# Designing a minibinder for acidic nucleoplasmic DNA-binding protein 1

Target sequence: MPCERKPMRYGHSEGHTEVCFDDSGKFFVTCGNDGDVRIWEGLDDDDPKFITVGEKVYSLALKNGKLVTASSNNTVQMHTFPDGDPDGILTRFTTNATHVTFNSSGSRVAAGSRYEIQEKCSDLASQQS

Starting minibinder: HLSREEIEEMIDESHKDAVNGIQSQRQEDLKNASSPREREALKQRASELARQQFILYNYLMAQ

Predicted structure:
């Protein structure tokens, strides 16, 4: 028999949430311990876009039409914004990926885990974890 | 006496109002910002306010 956890309508199940606004003011992005990322046009949006990372998402960053996430699955993943399409895995750590941020121009991403910091180019068409 | 569902609707509406207000205020503040340092501080403040609001919402809904 299916046993489904109902998603929270305007938040993330499993507690913690991170929030990032885009520069246009039209969108914002949320993520949380439920392993989902949601792209909203205001919180009264009837149909936010959902990105399933699958494990806790600790951190997110948004710049230049790119969305990056850091997850308990040890990955830093990239998606297009606001479409939400997968755009590759920026890197994979040996432990949880816990922090991501763009540099001021958005050309590079700094990402961290408990034991390691990496810096990568945000143009990932050819990069793999 | 309010049902669980009525309480959840009240929490939902308060949360929507708070987050939408933060989003609108951020955009208004950025229109008036004159330096990159000021813009970045305003962005960080808005994100922190919204994060706190979502944490509160998640806590209330888990009760």
């Amino acid at each position: 028999m299916p046993c489904e956890r109902k998603p929270m309508r305007y938040g993330h199940s499993e507690g913690h949430t991170e929030v990032c606004f885009d520069d246009s003011g039209k969108f914002f992005v949320t993520c949380g311990n439920d392993g989902d990322v949601r792209i909203w046009e205001g919180l009264d949006d009837d149909d936010p876009k959902f990105i399933t990372v699958g494990e806790k998402v600790y951190s997110l960053a948004l710049k230049n039409g790119k969305l990056v996430t850091a997850s308990s699955n040890n990955t830093v993943q990239m998606h297009t914004f606001p479409d939400g399409d997968p755009d590759g895995i920026l890197t994979r750590f040996t432990t949880n990926a816990t922090h991501v941020t763009f540099n001021s121009s958005g050309s590079r991403v700094a990402a961290g885990s408990r034991y390691e910091i990496q810096e990568k180019c945000s143009d990932l068409a050819s990069q793999q974890s | 006496h309010l049902s669980r569902e009525e309480i959840e609707e009240m929490i939902d509406e308060s949360h929507k109002d708070a987050v939408n207000g933060i989003q609108s205020q951020r955009q208004e503040d950025l229109k008036n910002a004159s330096s990159p340092r000021e813009r970045e501080a305003l962005k960080q403040r808005a994100s922190e306010l919204a994060r706190q609001q979502f944490i509160l919402y998640n806590y209330l809904m888990a009760q």

The site, on a fragment of acidic nucleoplasmic DNA-binding protein 1, combines strands and loops. The target's strands present V19, F21, F28 and T30, while its loops supply Y10, L43 and an acidic stretch running from D22 to G25. The 63-residue binder lays two helices across this surface. All structures and binding outcomes here are computational estimates, and none has been measured. Each round alters the current lead, initially the starting design, and is compared with it.

1. What happens with D12Y and N20Y together? On the binder's first helix, D12 rests against target Y10, and N20 hydrogen-bonds to the backbone of target L43. The variant is predicted to bind far worse and is set aside. It cannot be placed reliably on the target. Two large rings may crowd spots that held small polar side chains, but either could be responsible.

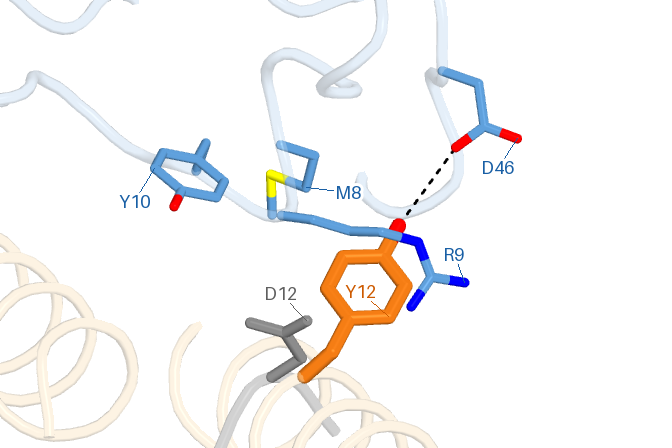
Binder D12Y beside target M8, R9, Y10 and D46, with the old side chain gray, the new one orange and target residues blue. Here and below, any dashes link polar atoms that lie close in one sampled model; the discussion ignores those that don't recur across predictions.

2. How does the binder respond to Q23R and F54W? Its Q23 touches target F21 and F28 and hydrogen-bonds to the G25 backbone, while its F54, on the second helix, nestles among target G11, T17, V19, F28, T30 and L43. Predicted affinity decreases, so neither substitution is kept. No dependable binding arrangement emerges. Tryptophan may be too large for such an enclosed position, though the arginine could also contribute.

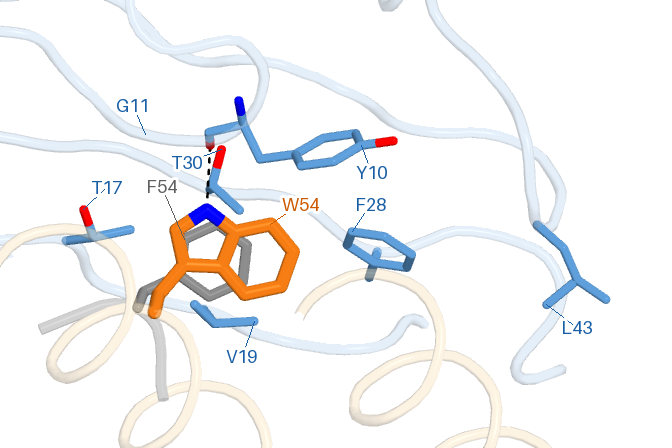
Binder F54W among target Y10, G11, T17, V19, F28, T30 and L43.

3. What is the effect of V19A with Y57K? Binder V19 meets target F28 and L43. Binder Y57 lies along target M8, Y10 and G11 and hydrogen-bonds to the Y10 backbone. The pair is predicted to be strongly deleterious and is dropped. The modelled placement becomes uncertain. Both substitutions remove nonpolar surface from the interface, a plausible cause, although their shares cannot be separated.

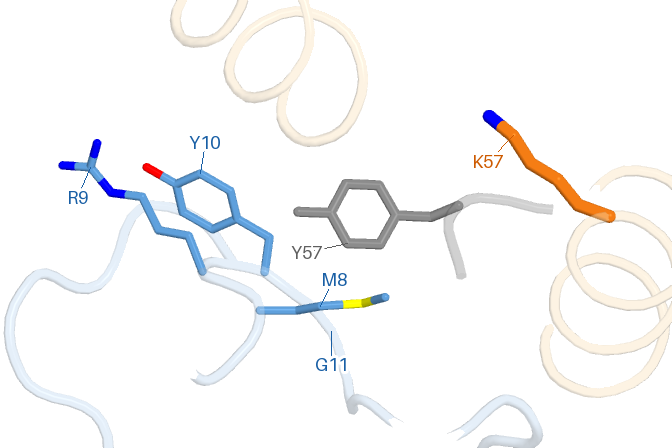
Binder Y57K, laid onto the earlier design's pose, near target M8, R9, Y10 and G11.

4. What does R26Y do? Binder R26 leans on target F21 and hydrogen-bonds to the backbone of D22. The variant is predicted to bind far better and becomes the current lead. Tyrosine preserves both interactions, adds contact with target G25 and hydrogen-bonds to the D23 backbone. Nearby, binder L30 reaches target S24, and binder Q23 bonds to the backbone of target E41. Since glycine has no side chain, a ring can lie close to it, and this snugger fit against the loop probably helps.

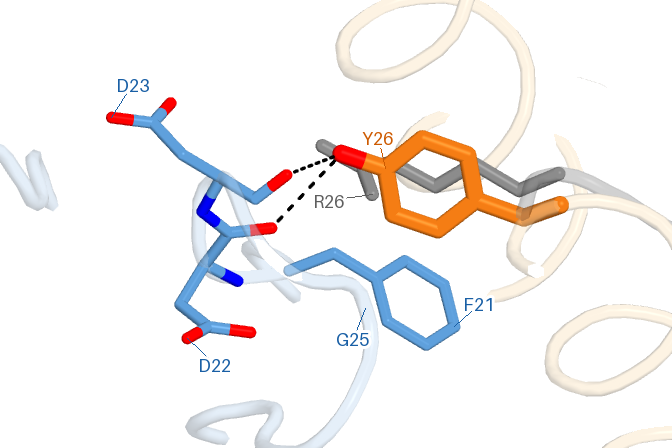
Binder R26Y with target F21, D22, D23 and G25.

5. How do H15F and K16R fare together? Both binder residues touch target Y10 and L43, and H15 also hydrogen-bonds to the Y10 backbone. Predicted affinity is essentially unchanged, and the current lead stands. Phenylalanine keeps the nonpolar contacts but cannot make the hydrogen bond. Arginine gains one to target Y10 while approaching the like charge of target R9. Binder Y57 also loses its backbone bond, and binder F54 its contact with target L43, so gains and losses may cancel.

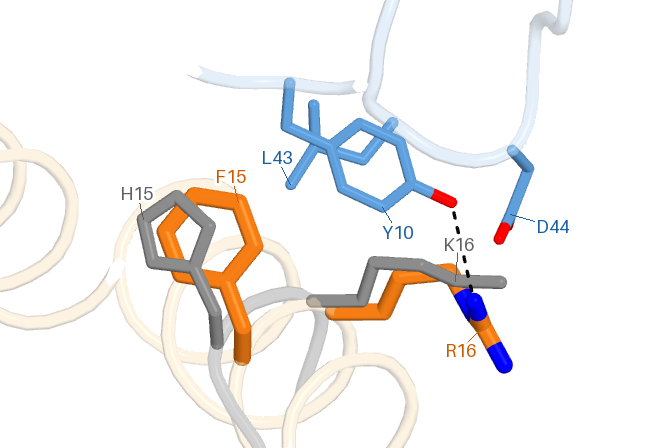
Binder K16R and H15F beside target Y10, L43 and D44.

6. Does E8R matter? Binder E8, early in the first helix, has no persistent contact with the target. The substitution is predicted to be neutral and is not retained. Arginine only grazes target K6, so the charge reversal probably lies too far out to count.

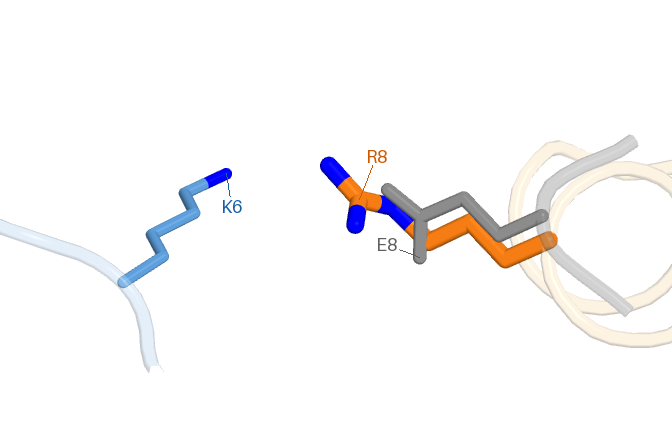
Binder E8R near target K6.

7. What does K16R do alone? Binder K16 lies against target Y10 and L43. The variant is predicted to bind about as well as the current lead, which stays in place. Arginine keeps both contacts and adds a hydrogen bond to Y10. An extra bond need not bring a net gain, perhaps because these polar groups can bond to water just as well.

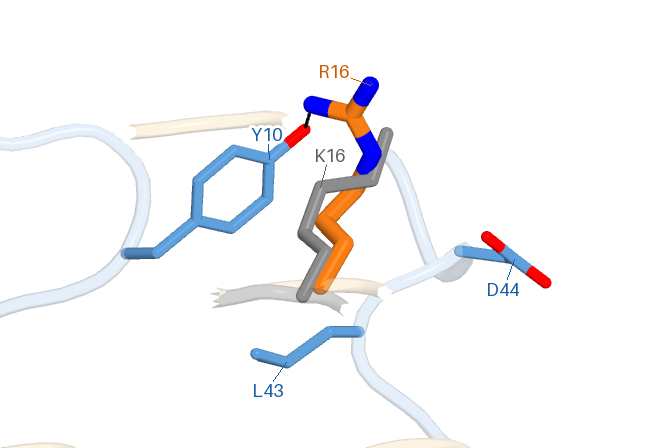
Binder K16R with target Y10, L43 and D44.

8. What if K16R is paired with H15L? Again both original residues contact target Y10 and L43, with binder H15 bonded to the Y10 backbone. This variant is predicted to bind more tightly, and both substitutions enter the current lead. Leucine keeps the nonpolar contacts without the bond, and arginine behaves as in round 5. Because K16R alone is predicted to be neutral, the gain points to leucine, at least alongside R16. Its branched shape may fit better than either ring, since the contacts lost elsewhere with phenylalanine survive here.

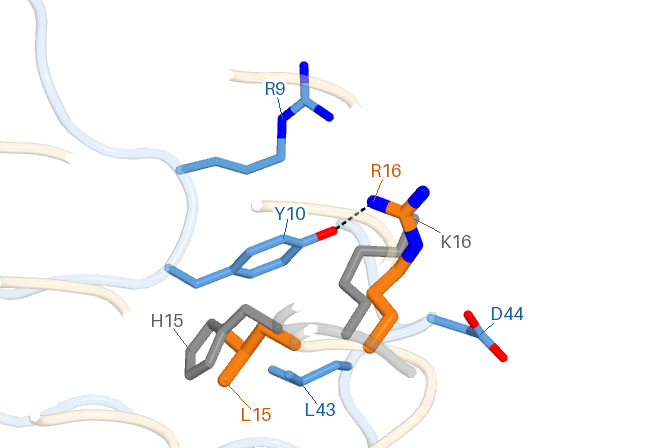
Binder K16R and H15L with target R9, Y10, L43 and D44.

9. What follows from R16F, Y26V, F54Q and M61F? Binder R16 engages target Y10 and L43, binder Y26 covers target F21 and G25, and binder M61 touches target M8. Binder F54 sits among target Y10, H16, V19, F28, T30 and L43. Predicted affinity decreases sharply, and all four are discarded. The complex has no trustworthy modelled arrangement. Putting polar glutamine into a largely hydrophobic cluster and shortening position 26 are likely costs, but neither is isolated.

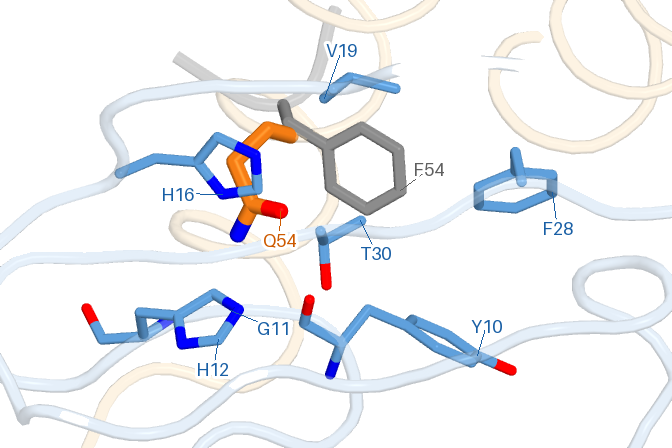
Binder F54Q, laid onto the earlier design's pose, among target Y10, G11, H12, H16, V19, F28 and T30.

10. How do K43I and R51Q affect the second helix's hold? Binder K43 forms a salt bridge with target D23, touches F21 and bonds to the L62 backbone, but sits near positively charged K63. Binder R51 touches target V19 and bonds to the T17 backbone. The pair is predicted to be neutral and is left out. Isoleucine retains only contact with target D23, while glutamine hydrogen-bonds to target H16 and the backbones of T17 and V19. New bonds and relief from repulsion may offset the lost salt bridge.

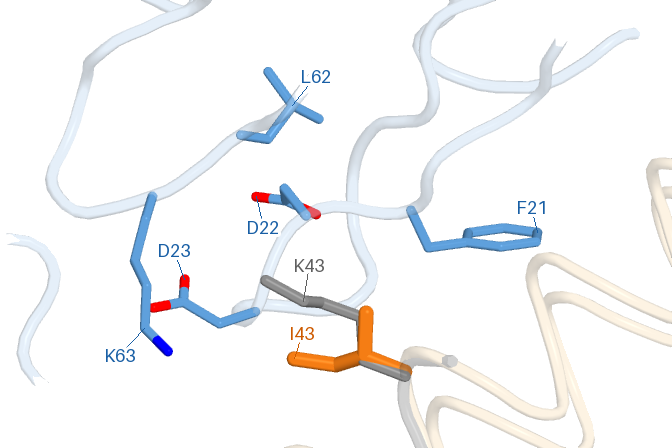
Binder K43I near target F21, D22, D23, L62 and K63.

11. Does A18T change anything? Binder A18, in the first helix, makes no lasting target contact. Predicted affinity holds steady, and alanine stays. Threonine does not engage the target either, which probably explains the indifference.

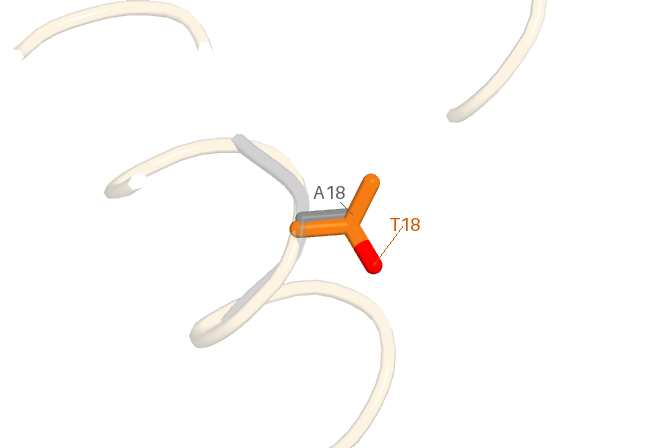
Binder A18T, with no target residue close enough to draw.

12. What about S14E with Q52A? These binder residues, one on each helix, have no regular partner on the target. The variant is predicted to bind about the same and is not adopted. Neither replacement engages the target. Contacts appear elsewhere, including a salt bridge from binder R51 to target E18, but without a predicted benefit.

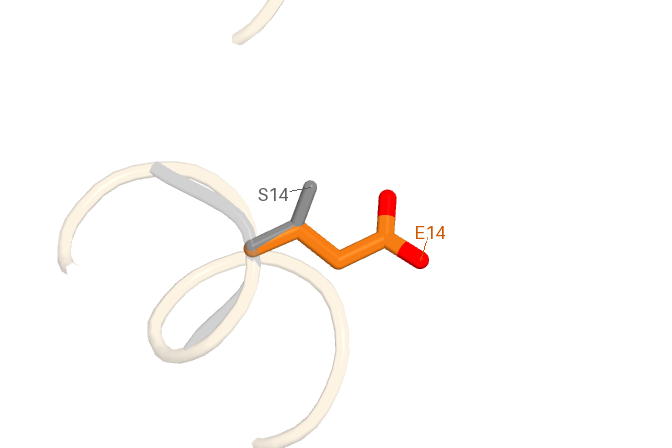
Binder S14E, with no target residue near enough to show.

13. What is the result of Q23K? Binder Q23 touches target F21 and F28 and hydrogen-bonds to the backbones of G25 and K26. The substitution is predicted to be neutral, so glutamine remains. Lysine keeps target F21 and the K26 backbone bond, and exchanges F28 and G25 for contact with K26 and a bond to the E41 backbone. This looks like an even trade between long side chains with polar tips.

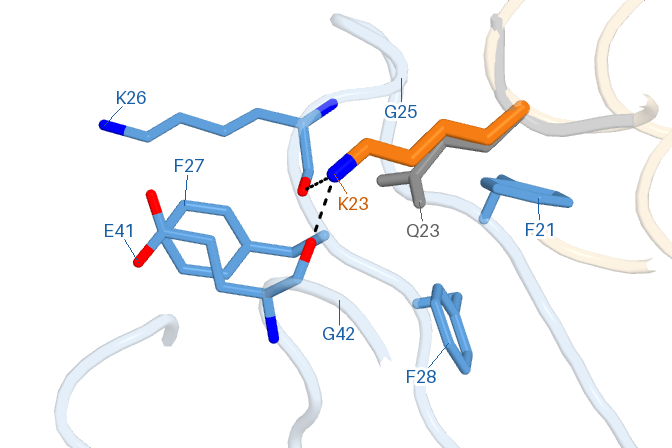
Binder Q23K among target F21, G25, K26, F27, F28, E41 and G42.

14. How does the combination E8R, A46G, S47M and A50L perform? Binder E8 has no regular target partner. On the second helix, A46 touches target F21, S47 bonds to its backbone, and A50 meets target V19 and F21. The variant is predicted to bind more weakly and is set aside. Methionine contacts target C20 and F21, and leucine extends to F28, but glycine scarcely reaches F21 and arginine only brushes target K6, P7 and M8. Binder Y26 and Q27 each lose a bond to the target backbone. Added bulk may displace the binder, or glycine may loosen the helix. E8R, predicted to be neutral earlier, is the least likely cause.

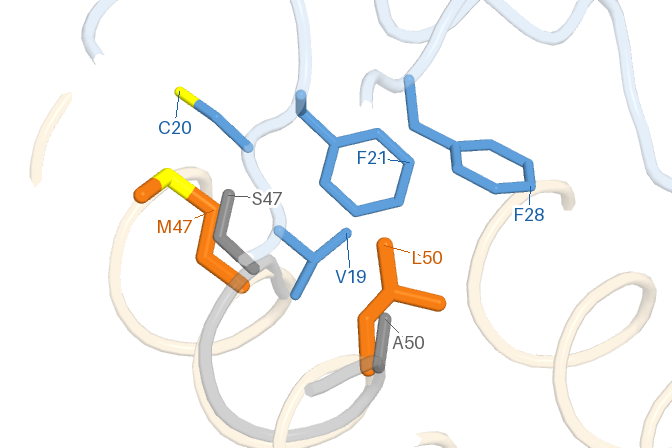
Binder A50L and S47M against target V19, C20, F21 and F28.

15. What comes of N20R, Q23K, Q44R and N58D? Binder N20 now hydrogen-bonds to target D44, binder Q23 has the contacts described in round 13, and binder Q44 has no steady ones. Binder N58 touches target M8 and bonds to the H12 backbone. Predicted affinity increases, and all four join the current lead. R20 forms a salt bridge with target D44, while D58 settles against target G15 and H16, bonding to the histidine's side chain and backbone. K23 repeats its earlier contacts, and R44 just skims target T101. The salt bridge and histidine bonds are plausible sources of the gain, but neither is tested alone.

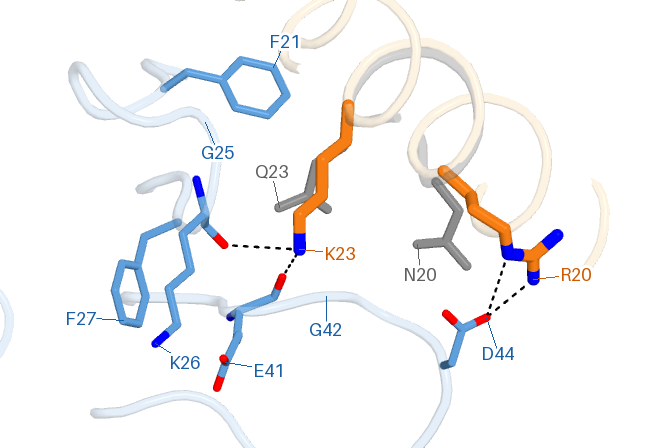
Binder Q23K and N20R with target F21, G25, K26, F27, E41, G42 and D44.

16. Does I22L make a difference? Binder I22 rests against target F21. The swap is predicted to be neutral, and isoleucine is retained. Leucine makes only glancing contact with F21, suggesting that close packing here is not critical when other binder residues surround that ring.

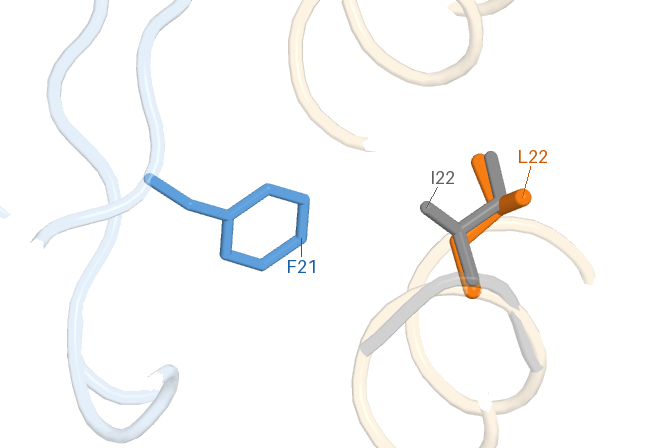
Binder I22L beside target F21.

17. How does Y26M compare? Binder Y26 covers target F21 and G25 and hydrogen-bonds to the backbones of D22 and D23. Predicted affinity barely changes, and tyrosine stays. Methionine keeps the F21 and G25 contacts but makes neither bond, and binder Q27 loses its bond to target G25. This suggests that the gain in round 4 owes more to a large, uncharged side chain covering the surface than to hydrogen bonding.

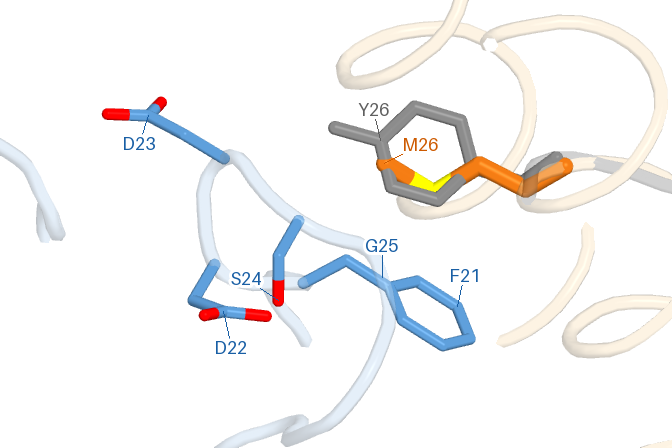
Binder Y26M with target F21, D22, D23, S24 and G25.

The best design overall is the lead from round 15. It carries H15L, K16R, N20R, Q23K, R26Y, Q44R and N58D, and is predicted to bind far better than the start, with a confidently modelled interface.

Final minibinder: HLSREEIEEMIDESLRDAVRGIKSQYQEDLKNASSPREREALKRRASELARQQFILYDYLMAQ

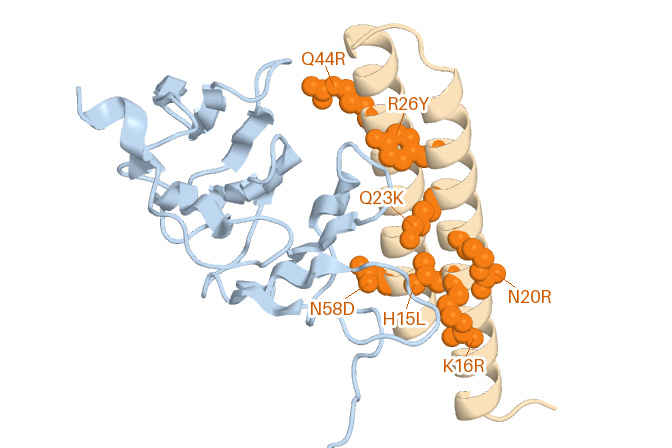
The final complex, with the target pale blue, the binder pale orange and side chains that differ from the start as orange spheres.

The predictions favor a binder that covers this target's hydrophobic surface with well-fitted side chains. The clearest preferences are tyrosine or methionine at binder position 26, over target F21 and G25, and leucine at 15, against target Y10 and L43. Binder F54 and V19 occupy the patch around target F28 and L43, and binder Y57 covers target Y10. These appear worth preserving, although they are only ever changed in combinations.

Around that core, the predictions favor polar partners: binder R20 for target D44 and binder D58 for target H16, both supported only as part of a group. Lysine or arginine serves at binder position 16, and glutamine or lysine at 23, while the substitutions tried at 8, 14, 18, 22 and 52 make little predicted difference. With the caveat that each comes from a combined change, the things to avoid are tyrosines at 12 and 20, a larger or polar residue at 54, loss of nonpolar surface at 19 and 57, and bulk at 47 and 50 alongside glycine at 46.